# Nanobody recognition of a bacterial ABM domain-containing protein

The target is an ABM domain-containing protein from bacteria.

Target sequence: MEHKVFVYVWEFIVKRAKQKDFEKAYGPQGEWVKLFSQGKGYLGTELHQDQVNPRRYITIDYWRSRQDRDTFRSTFAHEFQRLDALCESFTVQEKFLGDFDCFTNRLPSCQ

Starting nanobody, numbered sequentially along its chain: QVQLQESGGGLVQPGGSLRLSCAASGRVENIYKMSWFRQAPGKEREFVAVATKLGGLTFYADSVQGRFTVSRDDAKNTVYLQMNSLKPEDTAVYYCAIRQYDPSGVFRQYWGQGTQVTVSA

The two are predicted to dock like this:
């Protein structure tokens, strides 16, 4: 069975004093996952911490389709903007790395 | 093709006030937030304040809470930072940043060139 899903990737350099707050908000039980889970087609989020620079993180957000992600952002625009703005204080730098088609034989099923 | 122009920086005495402006021009579309950051020599760039489009929400760094006020004039695509009770620790280059959707639905972040604020006796 072919598994093609939509993902997008962000890179963050986190303020040293705010790493705990950042991990809490962006982690698997955090506010972002709680918000995304309300969207149809949300599949999951991974938070990766760089082994060399522990202040550097990557997030990968998985969706069934770009259209599902776009519908979520339209539907939950107010909540998304509030959380995005609140979280800006945790980081020194945020860099959008891109939107991707993810071809895989294994992904978490819808939770 | 979005340009950001900051203005309003300068030299001011401790306890004084300054008002920064940042106007966005060019192909401005759906700006959903406008932010201020600052960077002092030898230090990391740090968040100062942000204003959202939806709901008009504002958030501030702890170090400026109660002294700085961010506001937007959406008709002019302009964000302001009112800085009161300025301290020598506020000396930095202040950068404006915006985030918007481009027509293809991709987030774009644009930065200004910065404006110097110097607080000294």
């Amino acid at each position: 069975m072919e598994h093609k899903v939509f993902v997008y990737v962000w890179e963050f350099i986190v303020k040293r004093a705010k790493q705990k707050d950042f991990e809490k908000a962006y982690g698997p039980q955090g506010e972002w996952v709680k918000l995304f889970s309300q969207g149809k087609g949300y599949l999951g989020t991974e938070l990766h911490q760089d082994q060399v620079n522990p202040r550097r993180y990557i997030t990968i957000d998985y969706w069934r389709s770009r259209q599902d992600r776009d519908t979520f952002r339209s539907t939950f625009a107010h909540e998304f903007q509030r959380l995005d703005a609140l979280c800006e204080s945790f980081t020194v730098q945020e860099k959008f790395l891109g939107d991707f088609d993810c071809f895989t034989n294994r992904l978490p099923s819808c939770q | 093709q979005v340009q950001l122009q900051e203005s309003g920086g300068g030299l001011v005495q401790p306890g004084g006030s300054l008002r920064l402006s940042c106007a966005a021009s060019g192909r401005v579309e759906n700006i959903y937030k406008m932010s201020w950051f600052r960077q002092a020599p030898g230090k990391e760039r740090e968040f100062v304040a942000v204003a959202t489009k939806l709901g008009g929400l504002t958030f501030y760094a702890d170090s400026v809470q109660g002294r700085f006020t961010v506001s937007r004039d959406d008709a002019k695509n302009t964000v302001y930072l009112q800085m009161n009770s300025l301290k020598p620790e506020d000396t930095a280059v202040y950068y404006c940043a915006i985030r918007q959707y481009d027509p293809s639905g991709v987030f774009r972040q644009y930065w200004g060139q910065g404006t110097q604020v110097t607080v000294s006796a």

All structures and effects described here are model predictions, and none has been tested experimentally.

## 1. Position 55 in CDR2

For the binder edit G55->L, predicted affinity is sharply down from the starting design, which remains the baseline. Glycine only grazes target H78, whereas leucine lies against H78 and Q81 and forms a backbone hydrogen bond to Q81. The neighboring binder L54 loses its own packing against Q81. The added contacts do not explain the decline, but the loop may need glycine's small size or backbone freedom.

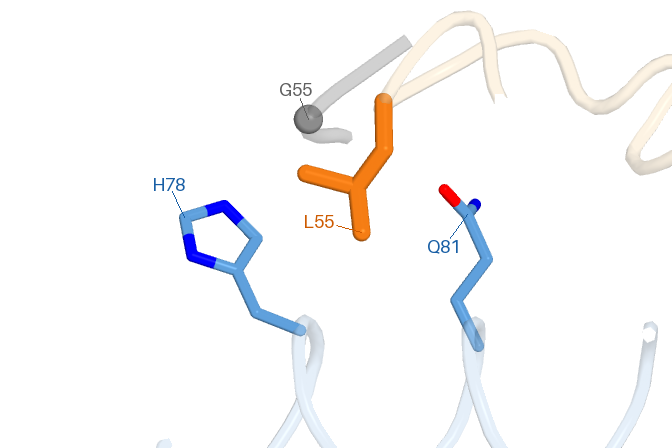
Binder edit G55->L near target H78 and Q81, with the old side chain in gray, the new one in orange and target residues in blue. Here and below, any dashes link polar atoms that lie close in one sampled model; only those that persist from model to model count as bonds in the text.

## 2. Position 35 in CDR1

With S35->R, predicted binding weakens, and serine stays. Its hydrogen bond to target E88 becomes a salt bridge, seemingly a good exchange. However, binder F37 comes away from E88, while binder V106 and F107 lose contact with target F96 and R73, respectively. Arginine is probably too long to fit here without disturbing the surrounding packing.

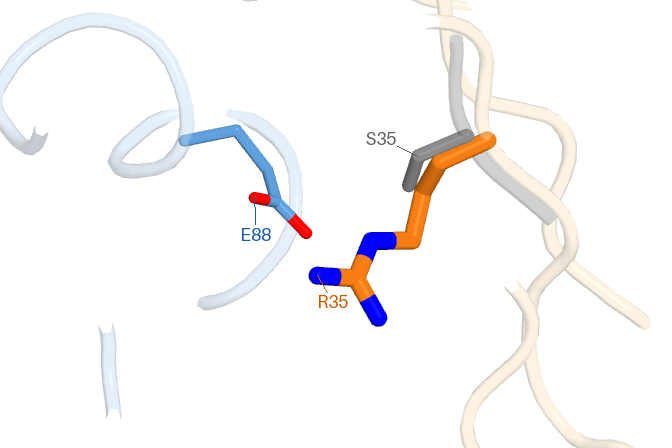
Binder edit S35->R beside target E88.

## 3. Position 59 in CDR2

As a result of F59->L, modelled affinity is neither gained nor lost to any clear degree. Both side chains rest on A85 and L86, a nonpolar patch on a target helix, which leucine appears to cover adequately in this setting. The baseline keeps phenylalanine.

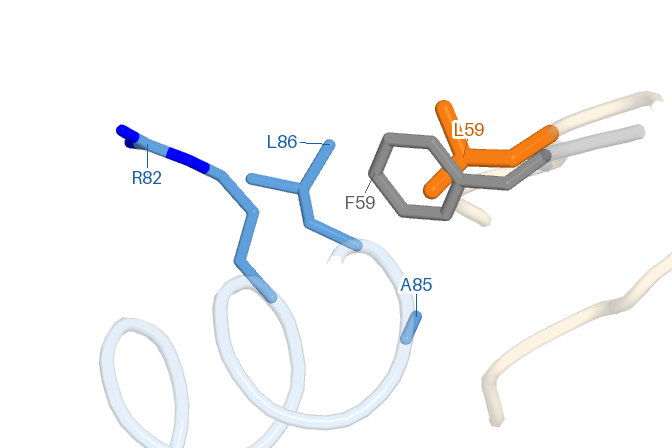
Binder edit F59->L with target R82, A85 and L86.

## 4. Position 33 in CDR1

On this prediction, K33->Q would make binding far weaker, and it is not adopted. The binder's lysine packs against target D84 and forms salt bridges with both D84 and E88. With neutral glutamine, the binder cannot be placed reliably on the target, so its new contacts are unknown. The likely inference is that a positive charge between these acids anchors the interface.

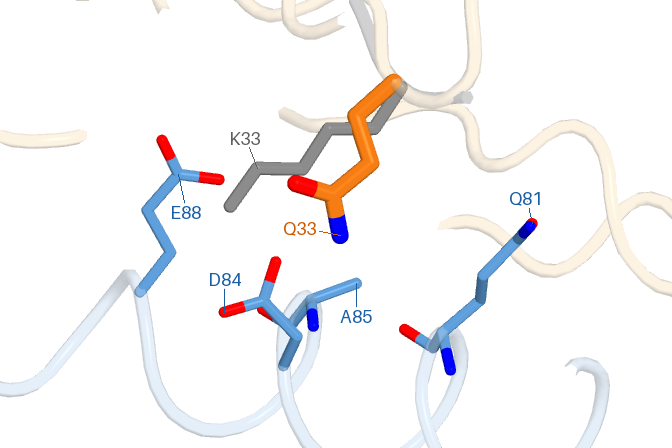
Binder edit K33->Q, superimposed on the earlier design's pose, with target Q81, D84, A85 and E88.

## 5. Position 57 in CDR2

Within the binder, the L57->D edit increases predicted affinity, and this variant becomes the baseline. Leucine merely leans on target R82. Aspartate keeps that contact and adds a salt bridge to R82 and a hydrogen bond to target H78. Elsewhere, binder K33 settles against target E88, and binder Y101 leaves target R73. The gain plausibly comes from giving a basic, polar patch an acidic partner.

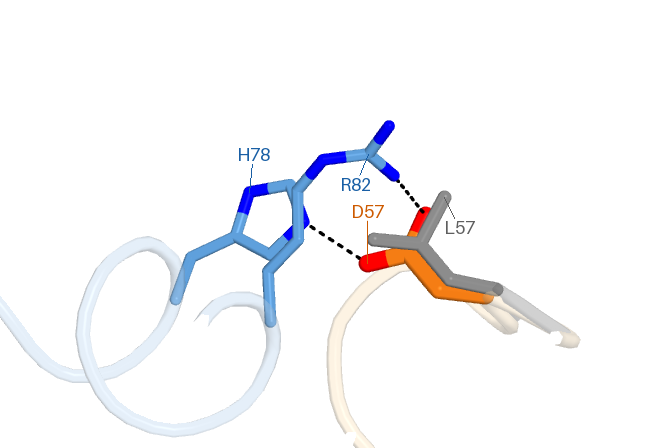
Binder edit L57->D beside target H78 and R82.

## 6. Position 32 in CDR1

For Y32->T, the computed verdict on binding is neutral, and the baseline is unchanged. Tyrosine touches target Q81 and D84 and hydrogen-bonds to D84, while the shorter threonine reaches only Q81. Meanwhile, binder Y101 returns to target R73 and hydrogen-bonds to it. Either the tyrosine's contact with D84 is worth little, or this rearrangement makes up for it.

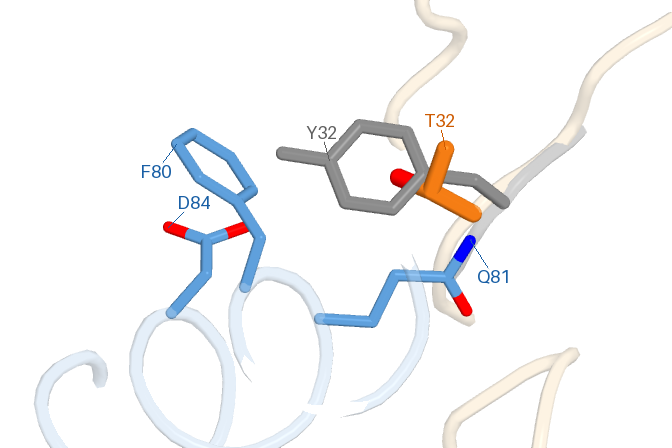
Binder edit Y32->T with target F80, Q81 and D84.

## 7. Position 107 in CDR3

Predicted affinity is up for F107->P, which is carried into the baseline. Phenylalanine spans target W10, R73, F80 and F96. Proline retains only W10 and F96, aromatic residues on the target's strands, and binder Y101 now packs against R73. A smaller footprint thus fares better, perhaps because proline stiffens the loop while still presenting a nonpolar ring to the aromatics.

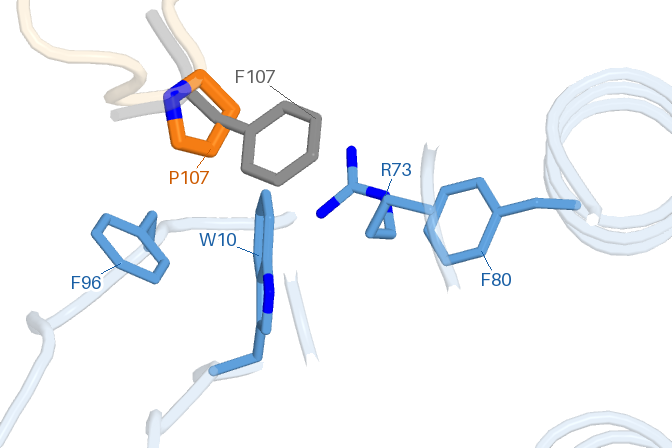
Binder edit F107->P with target W10, R73, F80 and F96.

## 8. Positions 32 and 53 in CDR1 and CDR2

With Y32->T and K53->V together, predicted binding improves, and both edits enter the baseline. Binder residue 32 rests on target Q81 before and after, and residue 53 only brushes it in either form. The new contact is in CDR3, a backbone hydrogen bond from binder S104 to target R66.

The contacts at the edited positions do not explain the gain. Y32->T alone is neutral on an earlier baseline, but K53->V is never tested alone, so the credit belongs to the pair.

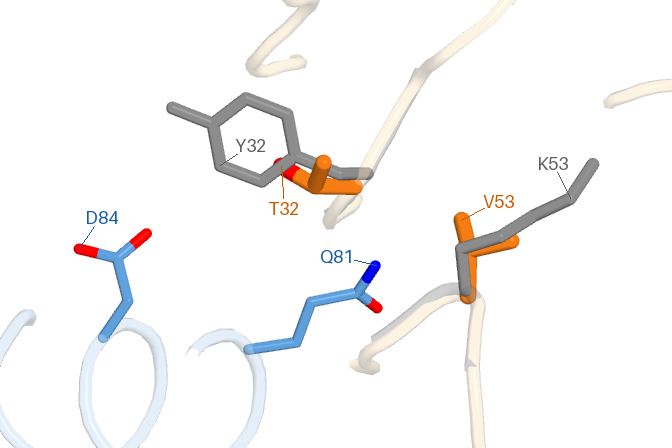
Binder edits Y32->T and K53->V with target Q81 and D84.

## 9. Positions 54 and 106 in CDR2 and CDR3

As a result of L54->I and V106->R, modelled affinity barely moves, and neither edit is kept. Isoleucine trades leucine's contact with target A77 for packing on Q81, while preserving the H78 contact and the backbone hydrogen bond to Q81. Arginine lies on target F96, as valine does, and extends to D99. Binder V53 also gains a backbone hydrogen bond to Q81, and binder G105 and P107 reach target Y8. This broader interface brings no net benefit, although opposing effects could be hidden within the pair.

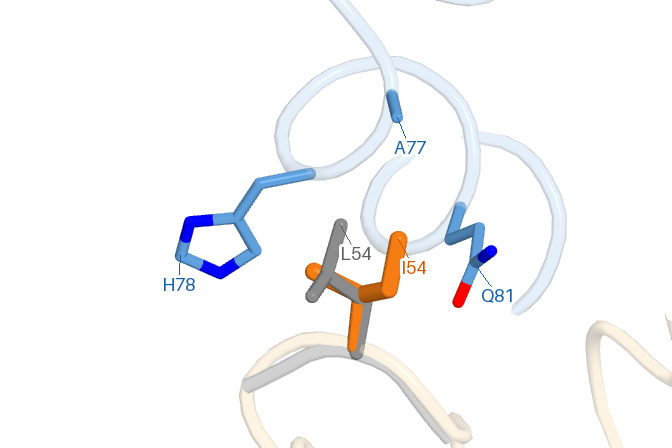
Binder edit L54->I with target A77, H78 and Q81.

## 10. Positions 32 and 106 in CDR1 and CDR3

On this prediction, T32->Y with V106->R would leave binding about the same, so the baseline stands. Tyrosine, like threonine, contacts target Q81. Arginine keeps the packing on target F96 and forms a salt bridge with D99, but it also approaches the like charge of target R66. Binder K33 loses its packing against target E88. Attraction and repulsion may offset each other around binder position 106, though the paired edits leave this uncertain.

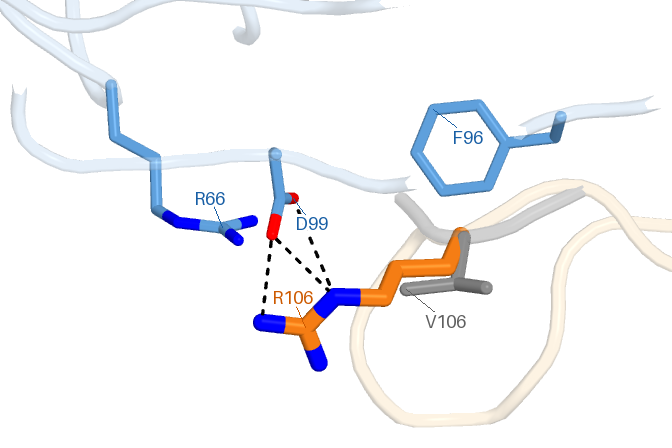
Binder edit V106->R with target R66, F96 and D99.

## 11. Positions 33 and 57 in CDR1 and CDR2

Within the binder, K33->R and D57->N together scarcely alter predicted affinity, and neither is retained. Arginine preserves lysine's salt bridges to target D84 and E88, adds one to E94 and hydrogen-bonds to the D84 backbone. Asparagine still touches target R82 but gives up aspartate's salt bridge and its hydrogen bond to H78. A gain at one site may cancel a loss at the other. The result fits a need for positive charge at binder position 33 without showing that arginine is superior.

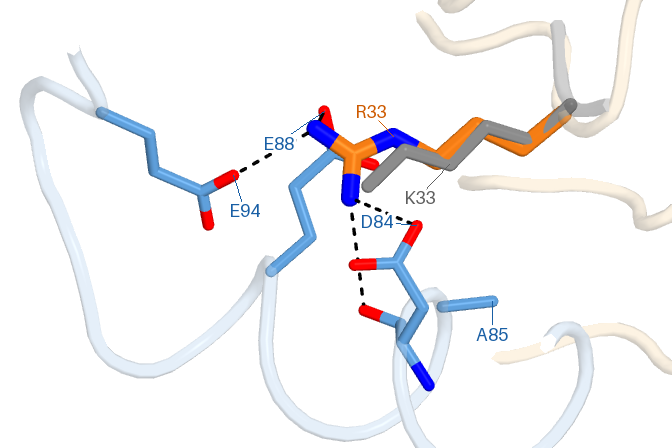
Binder edit K33->R with target D84, A85, E88 and E94.

## 12. Position 107 in CDR3

For P107->Y, the computed effect on binding is unfavorable, and proline stays. Tyrosine maintains the packing on target W10 and F96 and even adds a hydrogen bond to R73, so the contacts alone do not account for the loss. Proline has now outperformed both phenylalanine and tyrosine, suggesting that compactness or backbone restraint matters more here than aromatic surface.

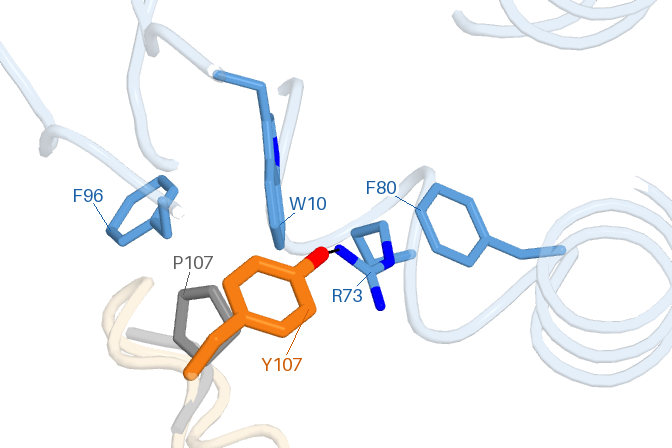
Binder edit P107->Y with target W10, R73, F80 and F96.

## 13. Positions 54 and 107 in CDR2 and CDR3

Predicted affinity is down for L54->T combined with P107->F, and both edits are set aside. Threonine loses leucine's contact with target A77, keeps H78 and the backbone bond to Q81, and adds another hydrogen bond to Q81. Phenylalanine covers target W10 and F96 as proline does, but binder V106 slips off F96. The decline agrees with the earlier preference for proline, although the share due to threonine cannot be separated.

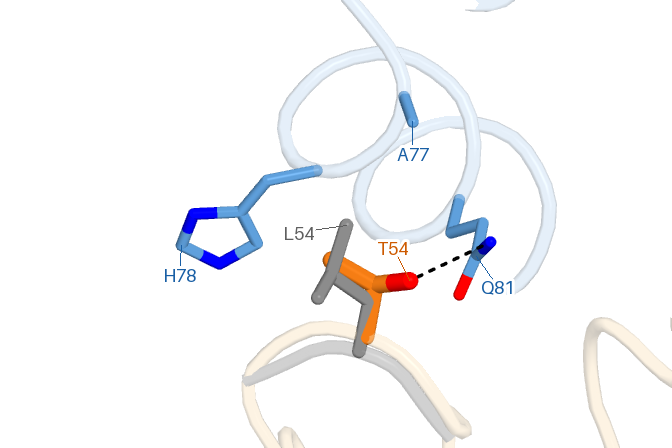
Binder edit L54->T with target A77, H78 and Q81.

## 14. Position 105 in CDR3

With G105->D, predicted binding weakens, and the baseline keeps glycine. Its backbone hydrogen-bonds to target R73, whereas aspartate finds no stable partner despite the nearby arginines. Binder Y101 gains contacts with target W10, R69 and R73, but binder R99 leaves W10 and binder S104 loses its bond to target R66. Glycine probably permits a loop shape that aspartate disrupts.

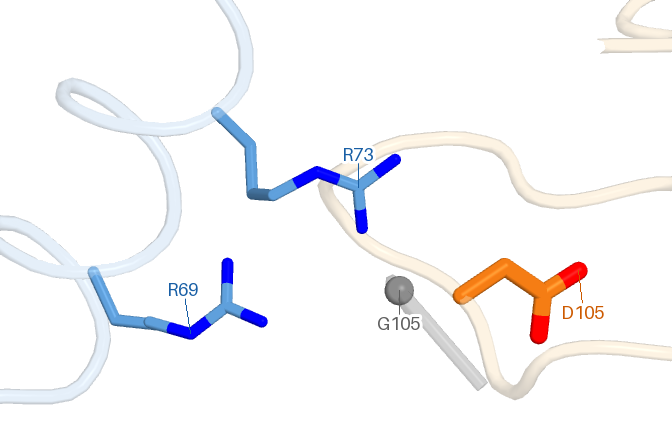
Binder edit G105->D near target R69 and R73.

## 15. Position 59 in CDR2

As a result of F59->L, modelled affinity is lost on this baseline, so phenylalanine stays. The ring now reaches target R82 as well as A85 and L86, while leucine covers only the latter pair. The same edit is neutral in variant 3, where the ring has no R82 contact to lose. The value of a side chain therefore seems to depend on its surroundings, here possibly on binder D57 also engaging R82.

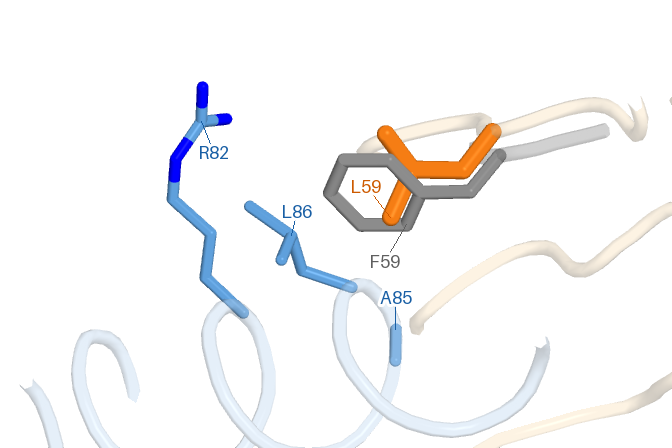
Binder edit F59->L with target R82, A85 and L86.

## 16. Position 99 in CDR3

On this prediction, R99->F would make binding weaker, and it is not adopted. Both residues pack against target W10, but only arginine forms salt bridges with target D84 and E94. Binder S104 also loses its bond to target R66, while binder Y101 gains one to R73. Aromatic packing apparently cannot replace a charged partner for these acids.

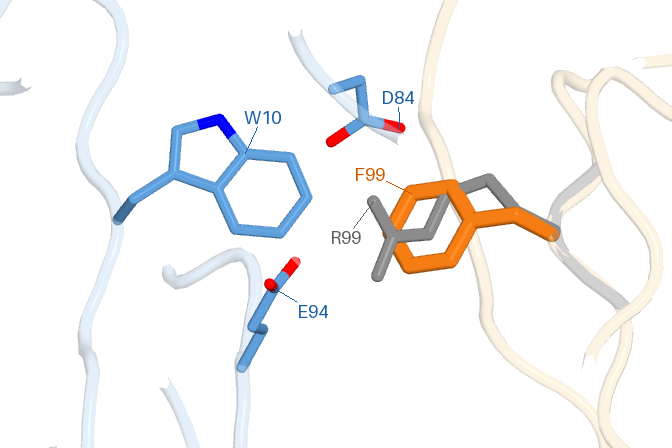
Binder edit R99->F with target W10, D84 and E94.

## The resulting design

The best design overall is variant 8, which carries Y32->T, K53->V, L57->D and F107->P. Its predicted binding is far stronger than that of the starting nanobody, and its interface is modelled with confidence.

Final sequence: QVQLQESGGGLVQPGGSLRLSCAASGRVENITKMSWFRQAPGKEREFVAVATVLGGDTFYADSVQGRFTVSRDDAKNTVYLQMNSLKPEDTAVYYCAIRQYDPSGVPRQYWGQGTQVTVSA

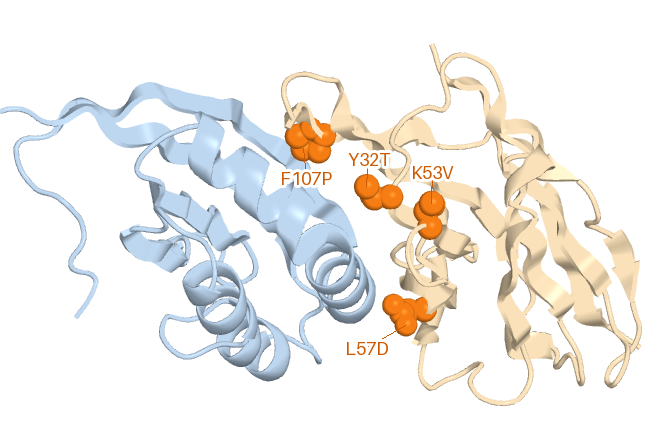
The final complex, with the target in pale blue, the binder in pale orange and side chains that differ from the start as orange spheres.

## What this target wants from a binder

The predictions favor positive side chains at binder positions 33 and 99, facing the target's acidic D84, E88 and E94, with a small serine at 35 hydrogen-bonding to E88. They favor aspartate at binder position 57 for target H78 and R82, and phenylalanine at 59 across target R82, A85 and L86. In CDR3, proline at 107 is preferred against target W10 and F96.

Binder F37 and F47 pack around target E88, and binder E44 pairs with target R55, although none of these framework positions is varied. Binder positions 32 and 106 appear more tolerant of change.

The predictions argue against removing the charge at binder position 33 or 99, crowding 35 with arginine, putting a large aromatic at 107, or replacing the glycines at 55 and 105 with side chains like those tried. They reward matched charges where the side chain fits, while extra contacts alone are a poor guide to predicted affinity.